Side-chain swaps in a minibinder for an endonuclease/exonuclease/phosphatase domain-containing protein

The target was an endonuclease/exonuclease/phosphatase domain-containing protein, possibly just one domain of it.

Target sequence: MVNHANNSSQKQFYIATANLLNFANPNRIYYENAPAYNNEEYDHKLRGITDLLAKAHADIIAVQEVWDSNALEALAVSLGFKPEHVVIPLASNDSASPYTQGKGAQNTPAVGIISRFEQLESSLLEEVVPKAVIDIPDVGPYQRFNRPPLVLRVNVFGQPITIITAHLKSKRAFFLRDENGHLLEDMDDPNIRIRAKLRSLCMRASEAASIRMSIIERLHHTREPLILLGDMNDVTGSVTTQLMTETGEVTYDKGMRDVALFDAARIQARYGWMKDVAYTHIYQGMPEVIDQLFVSEEFLADSKFSLGQVERVDYFNDHLKWDYADRVTDHGIIRAKIKLND

Starting binder sequence: MKKTDKNDNEELLDYLIDLAEENDDIVVDVVLEGEFIDVYIKSYEKRDEILDELEEYLKENLDEDEKYIIATPSYEKLKDGIEAVRLRVRKL

Folding the sequences together gives this model.
Amino acid sequence: MVNHANNSSQKQFYIATANLLNFANPNRIYYENAPAYNNEEYDHKLRGITDLLAKAHADIIAVQEVWDSNALEALAVSLGFKPEHVVIPLASNDSASPYTQGKGAQNTPAVGIISRFEQLESSLLEEVVPKAVIDIPDVGPYQRFNRPPLVLRVNVFGQPITIITAHLKSKRAFFLRDENGHLLEDMDDPNIRIRAKLRSLCMRASEAASIRMSIIERLHHTREPLILLGDMNDVTGSVTTQLMTETGEVTYDKGMRDVALFDAARIQARYGWMKDVAYTHIYQGMPEVIDQLFVSEEFLADSKFSLGQVERVDYFNDHLKWDYADRVTDHGIIRAKIKLND
Amino acid sequence: MKKTDKNDNEELLDYLIDLAEENDDIVVDVVLEGEFIDVYIKSYEKRDEILDELEEYLKENLDEDEKYIIATPSYEKLKDGIEAVRLRVRKL
């Protein structure tokens, strides 16, 4: 029998991230050449995502690829949250979305956070930090995030924690287009294809570096715990993803540990894991982890600055084995169980 | 280690059978499958309750240099039509 008395005395919570795959209001055109959901498709999507996230039963849920705040609020309510538990940088709009398309501007979905805990403050990282700005081949300086990360500070059992969720620039080749969205390049030229992929790589690296520098500014000399999670659009071991974690010299310079981030899956208290179940995406038949969860030093149990620890990390990915029409999303969920010190 | 000691798995299996009997409203079955012990549980929420109990047992009963694997469970339909979440465990 599971003993509730022991659980009620512990300060612990679940935090998860889930890319919802273009979650939008019914009849909303979110991409110029993609069909909108009809009402039946929307209801199926909402039920399916609700069932998936209910399995994770997290207290804090970071989400990506959301096009309408109403859709996220409906999801939150279906999971037993209240609408005010939702933070998303989208206008609350029950009429036609001010979605702009077909003018050469790229429209992108937002990130959001649903939290059971008291919200202290929120903000967006809209601009790439100047020191992280680089020139993108044939485009120029990359000065604004493709999808601005959301920063939310929450009060968890009396402990303020900063949550940052991100959805980094994808690996999809970035071809040049005119103001009307028409291609300016030959997509079939192999050198142009490589250059277009190089643009995406550079954009994602610039975004990763900018997030890291913003985190450094928040962490340095503050001891305020921080969790970074979301869809990083690359594997944990990639150079671009590692820019966000500062993996290099913390062993040799303990003074830099206050700004380091640690992969929750690697530092969890659980002694073992199996590679064949730890994934959030299937690409060309190969399972990958492209959604990650990183924590600051305050979540290392053996640090003198410890405020808690990562008890375990779980992956919810059974739906990725289903037929595409039944999946509701093409990303798995990564969830951390975190215990705070008494 | 390639060759796990059968005795190591037998102690864990005995514990998991006892745990299942104590939680027979939650745990559907416990099966030894090769080197793994599969625990079948009615829901993901109830799985986390069982996992919490298991991790506490392991913390109390494993030496500090002993390790275990707990695989992220997947949804499983048993051959007799019972739907359950599978938790796979083995000692390293």
């Amino acid at each position: 029998m599971v003993n509730h008395a022991n659980n009620s005395s512990q300060k612990q919570f679940y935090i998860a991230t889930a890319n919802l795959l273009n979650f939008a209001n019914p009849n909303r055109i979110y991409y110029e050449n993609a069909p909108a959901y009809n009402n039946e498709e929307y209801d199926h999507k909402l039920r399916g995502i609700t069932d998936l996230l209910a399995k994770a039963h997290a207290d804090i849920i970071a989400v990506q690829e959301v096009w309408d705040s109403n859709a996220l609020e409906a999801l939150a309510v279906s999971l037993g949250f209240k609408p005010e538990h939702v933070v998303i940088p989208l206008a609350s709009n029950d009429s036609a979305s001010p979605y702009t398309q077909g003018k050469g501007a790229q429209n992108t979905p937002a990130v959001g956070i649903i939290s059971r805990f008291e919200q202290l403050e929120s903000s967006l990282l809209e601009e790439v930090v100047p020191k992280a700005v680089i020139d993108i081949p044939d485009v120029g300086p990359y000065q604004r995030f493709n999808r601005p990360p959301l920063v939310l500070r929450v009060n968890v059992f009396g402990q303020p924690i900063t949550i940052i969720t991100a959805h980094l620039k994808s690996k999809r080749a970035f071809f040049l287009r005119d103001e009307n969205g028409h291609l300016l390049e030959d997509m079939d030229d192999p050198n142009i294809r490589i250059r277009a992929k190089l643009r995406s790589l550079c954009m994602r690296a610039s975004e990763a570096a900018s997030i890291r520098m913003s985190i450094i500014e928040r962490l340095h000399h503050t001891r305020e715990p921080l969790i970074l999670l979301g869809d990083m659009n690359d594997v944990t071991g990639s150079v671009t993803t590692q820019l966000m974690t500062e993996t290099g010299e913390v062993t040799y310079d303990k003074g830099m540990r206050d700004v380091a981030l640690f992969d929750a899956a690697r530092i969890q208290a659980r002694y073992g894991w199996m590679k064949d179940v730890a994934y959030t995406h299937i690409y060309q038949g190969m399972p990958e982890v492209i959604d990650q969860l990183f924590v600051s030093e305050e979540f290392l149990a053996d640090s003198k600055f410890s405020l808690g620890q990562v008890e375990r990390v779980d992956y919810f990915n059974d739906h990725l084995k289903w037929d595409y029409a039944d999946r509701v999303t093409d990303h798995g969920i990564i969830r951390a169980k975190i215990k705070l010190n008494d | 280690m390639k060759k796990t000691d059968k005795n190591d798995n037998e102690e864990l299996l005995d514990y998991l059978i006892d745990l299942a009997e104590e939680n027979d409203d939650i745990v559907v079955d416990v099966v030894l499958e090769g080197e793994f012990i599969d625990v079948y549980i009615k829901s993901y929420e109830k799985r986390d309750e069982i996992l919490d109990e298991l991790e506490e047992y392991l913390k109390e009963n494993l030496d500090e240099d002993e390790k275990y694997i707990i695989a992220t469970p997947s949804y499983e339909k048993l051959k007799d039509g019972i739907e359950a979440v599978r938790l796979r465990v083995r000692k390293l």

All structures and effects described here are computed predictions, and none was checked by experiment.

Variant 1. The binder swaps I69G/T72N were predicted to stabilize the complex relative to the starting design. In a binder loop, T72 had simply rested against target V277. N72 hydrogen-bonded to the backbone of target V277 and Y315 and also lay against Y315. In strand 3, I69 had only grazed target G272, W273 and M274, and glycine kept just a faint contact with W273. Binder N23 lost its contact with target M1. An asparagine amide can both donate and accept hydrogen bonds, which suits exposed backbone and may explain the gain, although the swaps were not tried separately. This variant became the incumbent.

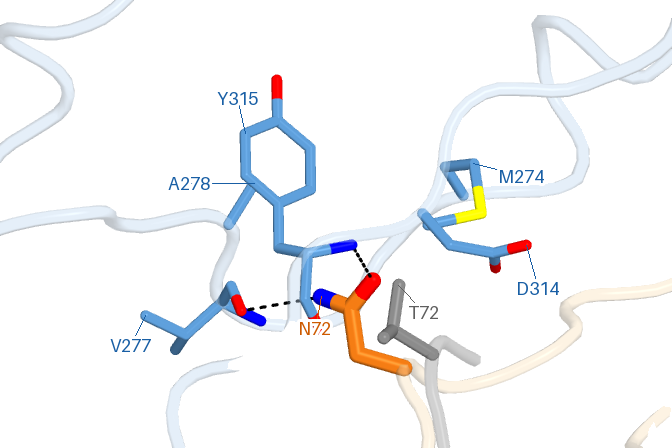
T72N near target V277, D314 and Y315, with the old side chain in gray, the new one in orange and target residues in blue. The close-ups each come from a single predicted structure, whose polar contacts are dashed; some don't hold up in repeat predictions, and the text doesn't count them.

Variant 2. With N72H/S74N, the complex was predicted to be destabilized. H72 hydrogen-bonded to target D314 and sat against it, giving up the bonds to the V277 and Y315 backbone. In strand 4, N74 pressed against target D318, which serine had only brushed. The binder shifted on the target, and a hydrogen bond from binder Y44 to D318 disappeared. The new contacts apparently did not make up for those lost, and the incumbent was kept.

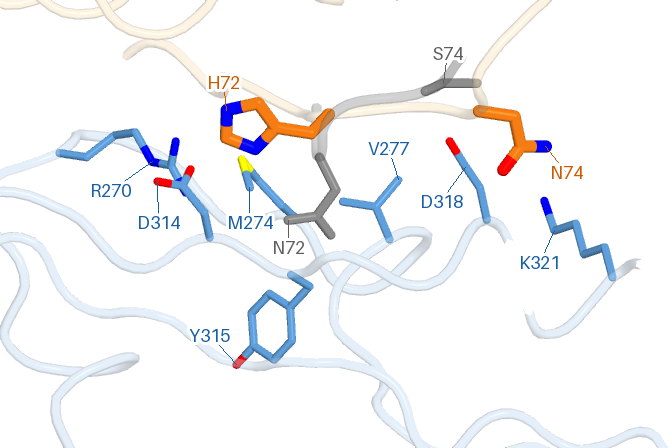
N72H/S74N with target V277, D314, Y315 and D318.

Variant 3. R47E/D48Y was predicted to destabilize the complex severely. No reliable binding arrangement emerged, so only the old contacts could be read. In helix 2 of the incumbent, R47 formed a salt bridge with target D314, while D48 paired with target R312 and R335 and hydrogen-bonded to H57. Glutamate would set a negative charge against D314, and tyrosine would replace the partner of the arginines with a bulky, neutral ring. Either could have upset this charge pattern, and both swaps were discarded.

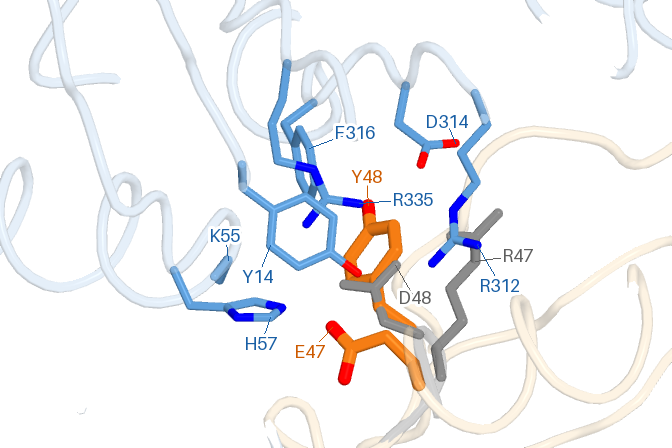
R47E/D48Y laid onto the incumbent's pose, with target H57, R312, D314 and R335.

Variant 4. The pair I70R/N72F was predicted to destabilize the complex. Binder I70 had lain against target R270. Arginine gained salt bridges with target D276 and D314 and a main-chain hydrogen bond with K275, but brought its positive charge close to R270. F72 contacted target Y315 and F316, yet its ring could not reproduce the hydrogen bonds of asparagine. The binder also lost the bond from Y44 to target D318 and the salt bridge from K59 to target E311. New salt bridges and aromatic contacts thus did not guarantee an improvement, and the incumbent stood.

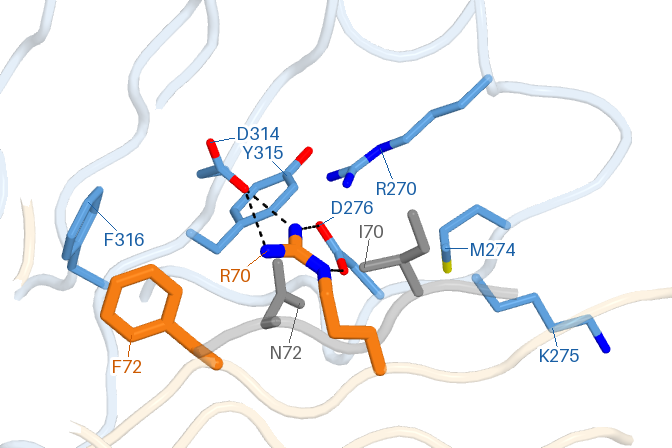
I70R/N72F with target R270, K275, D276, D314, Y315 and F316.

Variant 5. Strong destabilization was predicted for L51R/Y68Q, which yielded no dependable model of the complex. In helix 2, L51 had leaned on target R312, whereas Y68 in strand 3 had hardly reached target W273. Leucine can cover the hydrocarbon portion of an arginine without adding charge. Putting another arginine there probably introduced repulsion, though a contribution from Y68Q could not be excluded. Neither swap was retained.

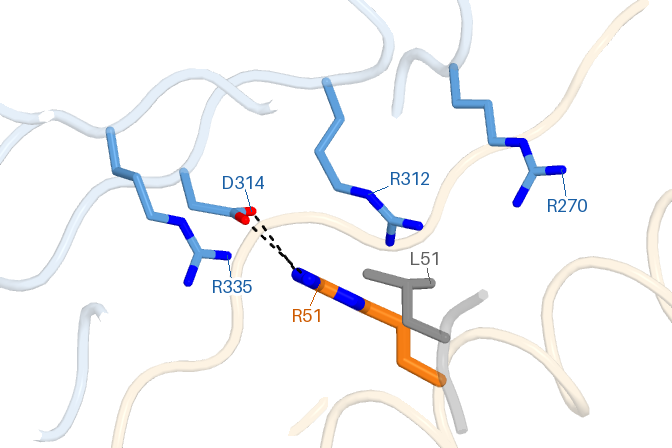
L51R with target R270, R312, D314 and R335.

Variant 6. I70V/R90F was predicted to leave the complex less stable than the incumbent's. Valine, one carbon shorter than isoleucine, only skimmed target R270. In strand 5, R90 had had no lasting target contact, and phenylalanine gained merely a glancing one with W273. Binder Y44 and K59 again lost their polar links to target D318 and E311. Looser packing at R270 may have contributed, and the variant was set aside.

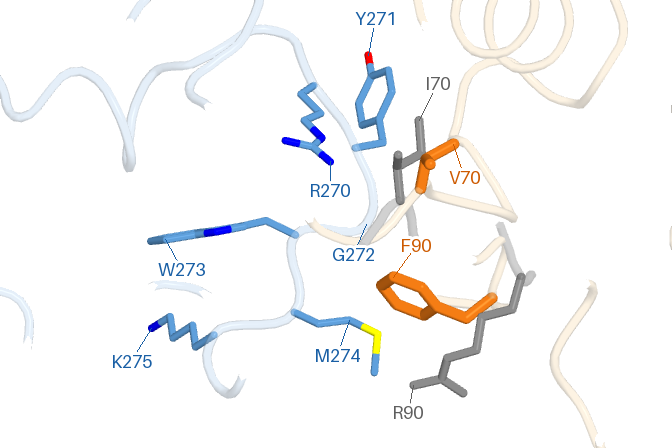
I70V/R90F with target R270, W273 and M274.

Variant 7. I26V/Y75Q was predicted to stabilize the complex greatly. The contacts did not explain why. Binder position 26, in a loop, made no persistent contact with the target as either isoleucine or valine. In strand 4, Q75 kept the same backbone hydrogen bond to target D318 that tyrosine had made. A smaller, flexible side chain may have fitted that edge of the interface better, or valine may have acted within the binder's own fold. Both swaps were carried forward in the new incumbent.

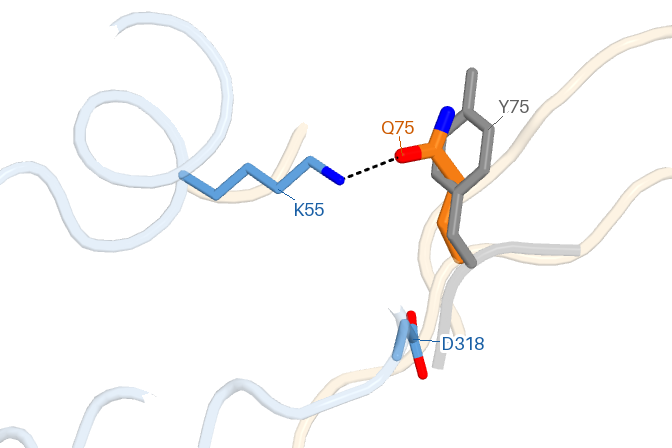
Y75Q with target K55 and D318.

Variant 8. The swaps Y44L/R90G were predicted to destabilize the complex sharply, and the binder could not be placed with confidence. Y44, in helix 2, had lain against target K55 and F316, while binder R90 had no regular partner on the target. A broad aromatic ring suits both a lysine's hydrocarbon chain and a neighbouring phenylalanine, and leucine may have been too small to span them. Glycine could also have weakened strand 5. The incumbent remained.

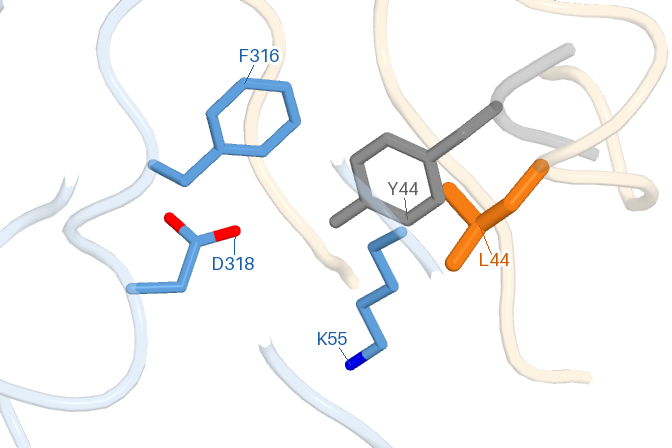
Y44L with target K55, F316 and D318.

Variant 9. For D48R/P73I, the prediction was again a large destabilization, with no trustworthy bound structure. Arginine at binder position 48 would face target R312 and R335, turning attraction into repulsion. Binder P73 had nestled against target D314 and F316, and isoleucine would change both that fit and the rigidity of the loop. As in variant 3, removing the acid at position 48 accompanied a heavy loss, though neither variant isolated it. The swaps were dropped.

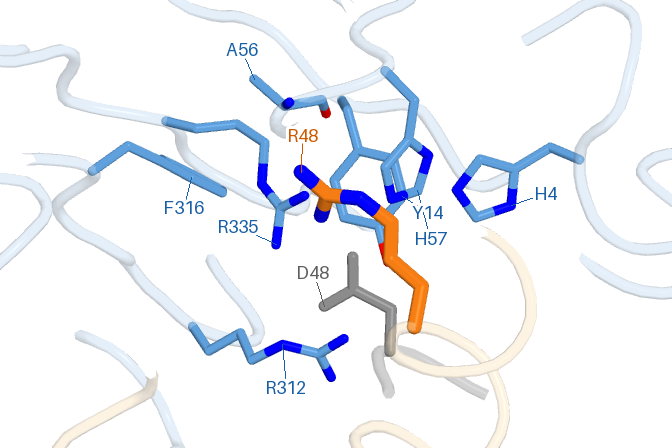
D48R laid onto the incumbent's pose, with target H57, R312 and R335.

Variant 10. D52E/R88Y was predicted to destabilize the complex markedly and also gave no reliable placement. In helix 2, D52 had formed salt bridges with target R312 and K337, while R88 in strand 5 had not engaged the target consistently. Glutamate preserves the charge but extends it by one methylene group, which might have spoiled the geometry. Alternatively, tyrosine might have disturbed the binder itself. The old contacts could not settle the matter, and the incumbent was unchanged.

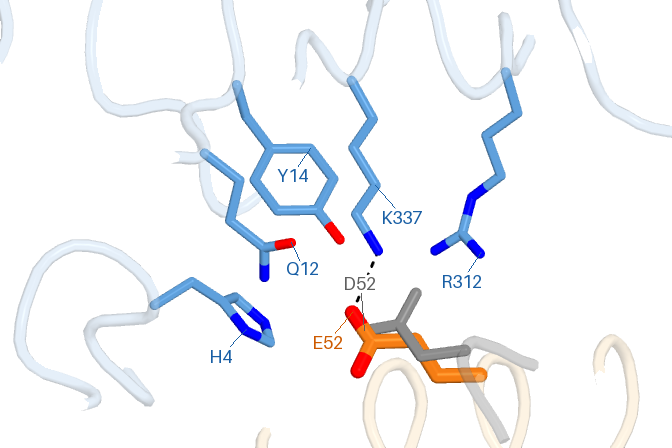
D52E with target Y14, R312 and K337.

Variant 11. R47Y/Q75Y was predicted to make the complex far less stable. Binder Y47 held no lasting target contact, so the salt bridge with D314 vanished, along with the unfavourable closeness of R47 to target R270, R312 and R335. Restoring tyrosine at position 75 preserved the backbone bond to target D318. Binder K67 and R90 gained contacts with target Y271 and M274, respectively, while binder I70 left target R270 and binder P73 left D314. Loss of the salt bridge was a plausible cause, but the variant also undid part of variant 7. It was not kept.

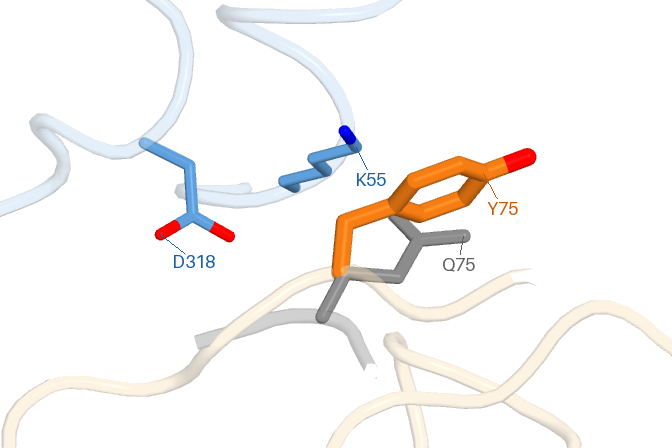
Q75Y with target K55 and D318.

Variant 12. A large destabilization of the complex was predicted for K59E/N72P. In helix 2, K59 had paired with target E311, whereas glutamate, now of the same charge as that partner, only brushed target R270 and W273. P72 touched target V277 but, having no hydrogen-bond donor, could not replace the bonds of N72 to the target backbone. Binder R47 also lost its salt bridge with target D314. Each swap removed a polar link, so either could have been responsible, and the incumbent stayed.

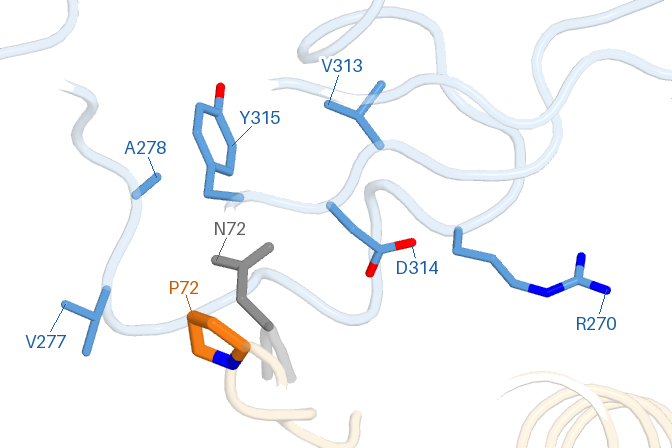
N72P with target V277, D314 and Y315.

Variant 13. Y44P/K59R was predicted to destabilize the complex. Binder P44 still met target K55 but no longer reached F316. R59 kept the positive charge of lysine yet found no stable partner, so the salt bridge with target E311 was lost. Binder Q75 gained a contact with K55, while binder R47 parted from target D314. Conserving charge was not enough to conserve the pairing at position 59, and the missing ring at 44 may have added to the cost. Neither swap was adopted.

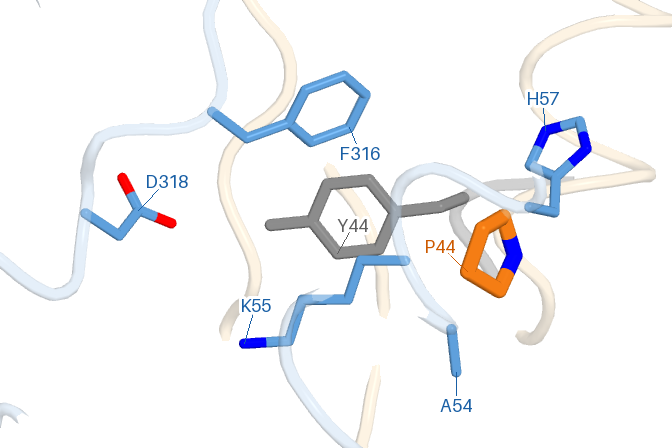
Y44P with target K55, H57 and F316.

Variant 14. With F36Y/Y44L, the complex was predicted to be strongly destabilized. Binder position 36, in strand 2, lacked a sustained target contact before and after. L44 retained target K55 but lost F316, and the binder moved. Binder Y68 now made main-chain hydrogen bonds with target W273 and K275 and lay against M274, while binder R47 lost its salt bridge with target D314. Together with variants 8 and 13, this suggested that the ring at position 44 helped hold helix 2 in place. The incumbent was retained.

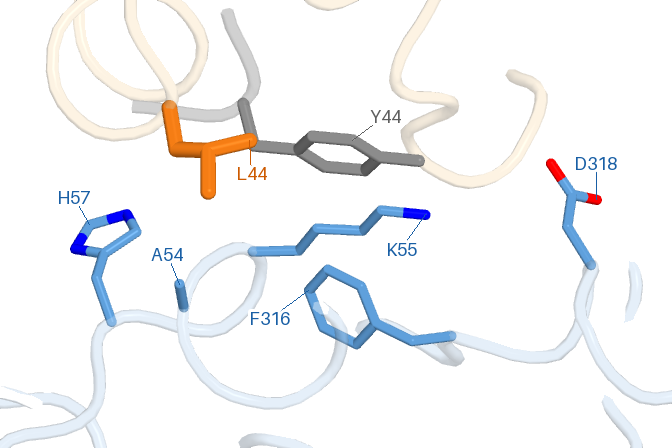
Y44L with target K55, F316 and D318.

Variant 15. R47M/L62M was predicted to destabilize the complex substantially. Methionine at binder position 47 is long but uncharged, and it made no enduring target contact. Binder loop position 62 had none with either side chain. Binder I70 lost its contact with target R270, and binder P73 came away from target D314 and F316. The resemblance to variant 11 suggested that the salt bridge from R47 to D314 was worth more than relief from the nearby target arginines. These swaps were also discarded.

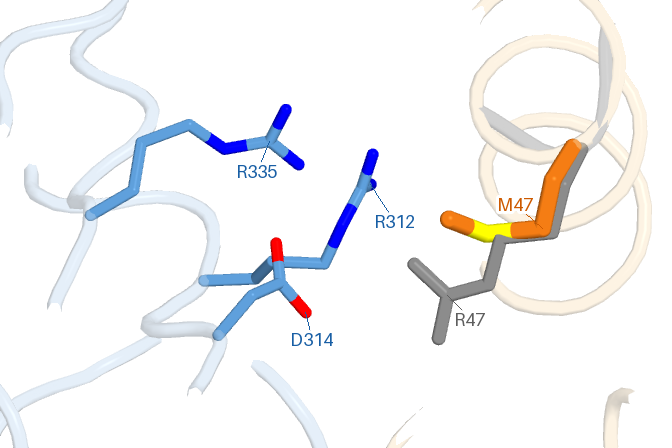
R47M with target R312, D314 and R335.

The best design overall was variant 7, which carried I26V/I69G/T72N/Y75Q relative to the start. It was predicted to form a much more stable complex than the starting design, and its interface was modelled with confidence.

Final binder sequence: MKKTDKNDNEELLDYLIDLAEENDDVVVDVVLEGEFIDVYIKSYEKRDEILDELEEYLKENLDEDEKYGIANPSQEKLKDGIEAVRLRVRKL

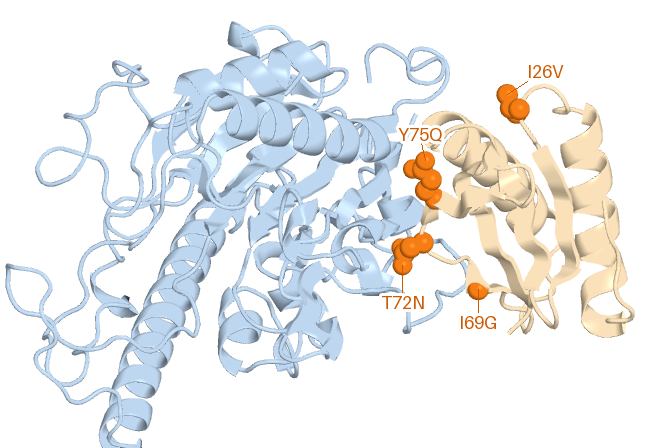
The whole final complex, with the target in pale blue, the binder in pale orange and the side chains that differ from the start as orange spheres.

The predictions favored a binder whose helix 2 matched the target's mixed charges residue by residue. Binder D48, D52 and E55 supplied acids for target R312, with D48 also reaching R335 and H57, and D52 reaching K337. Binder R47 and K59 supplied bases for target D314 and E311. Around these, the models favored an aromatic ring at binder position 44 against target K55 and F316, leucine at 51 against R312, isoleucine at 70 against R270, and proline at 73 against D314 and F316. Asparagine at 72 offered a small amide to the backbone of target V277 and Y315. Glutamine at 75, together with valine at 26, was preferred for reasons the contacts did not reveal.

The predictions argued against removing or reversing the charges at binder positions 47, 48 and 59, adding arginine at 51 or 70, shrinking the side chains at 44 or 70, and placing a ring at 72. Even the charge-preserving D52E and K59R appeared only in variants predicted to be less stable. Because every variant combined two swaps, these preferences remained inferences, best supported where different variants pointed the same way, as at positions 44, 47, 48 and 72.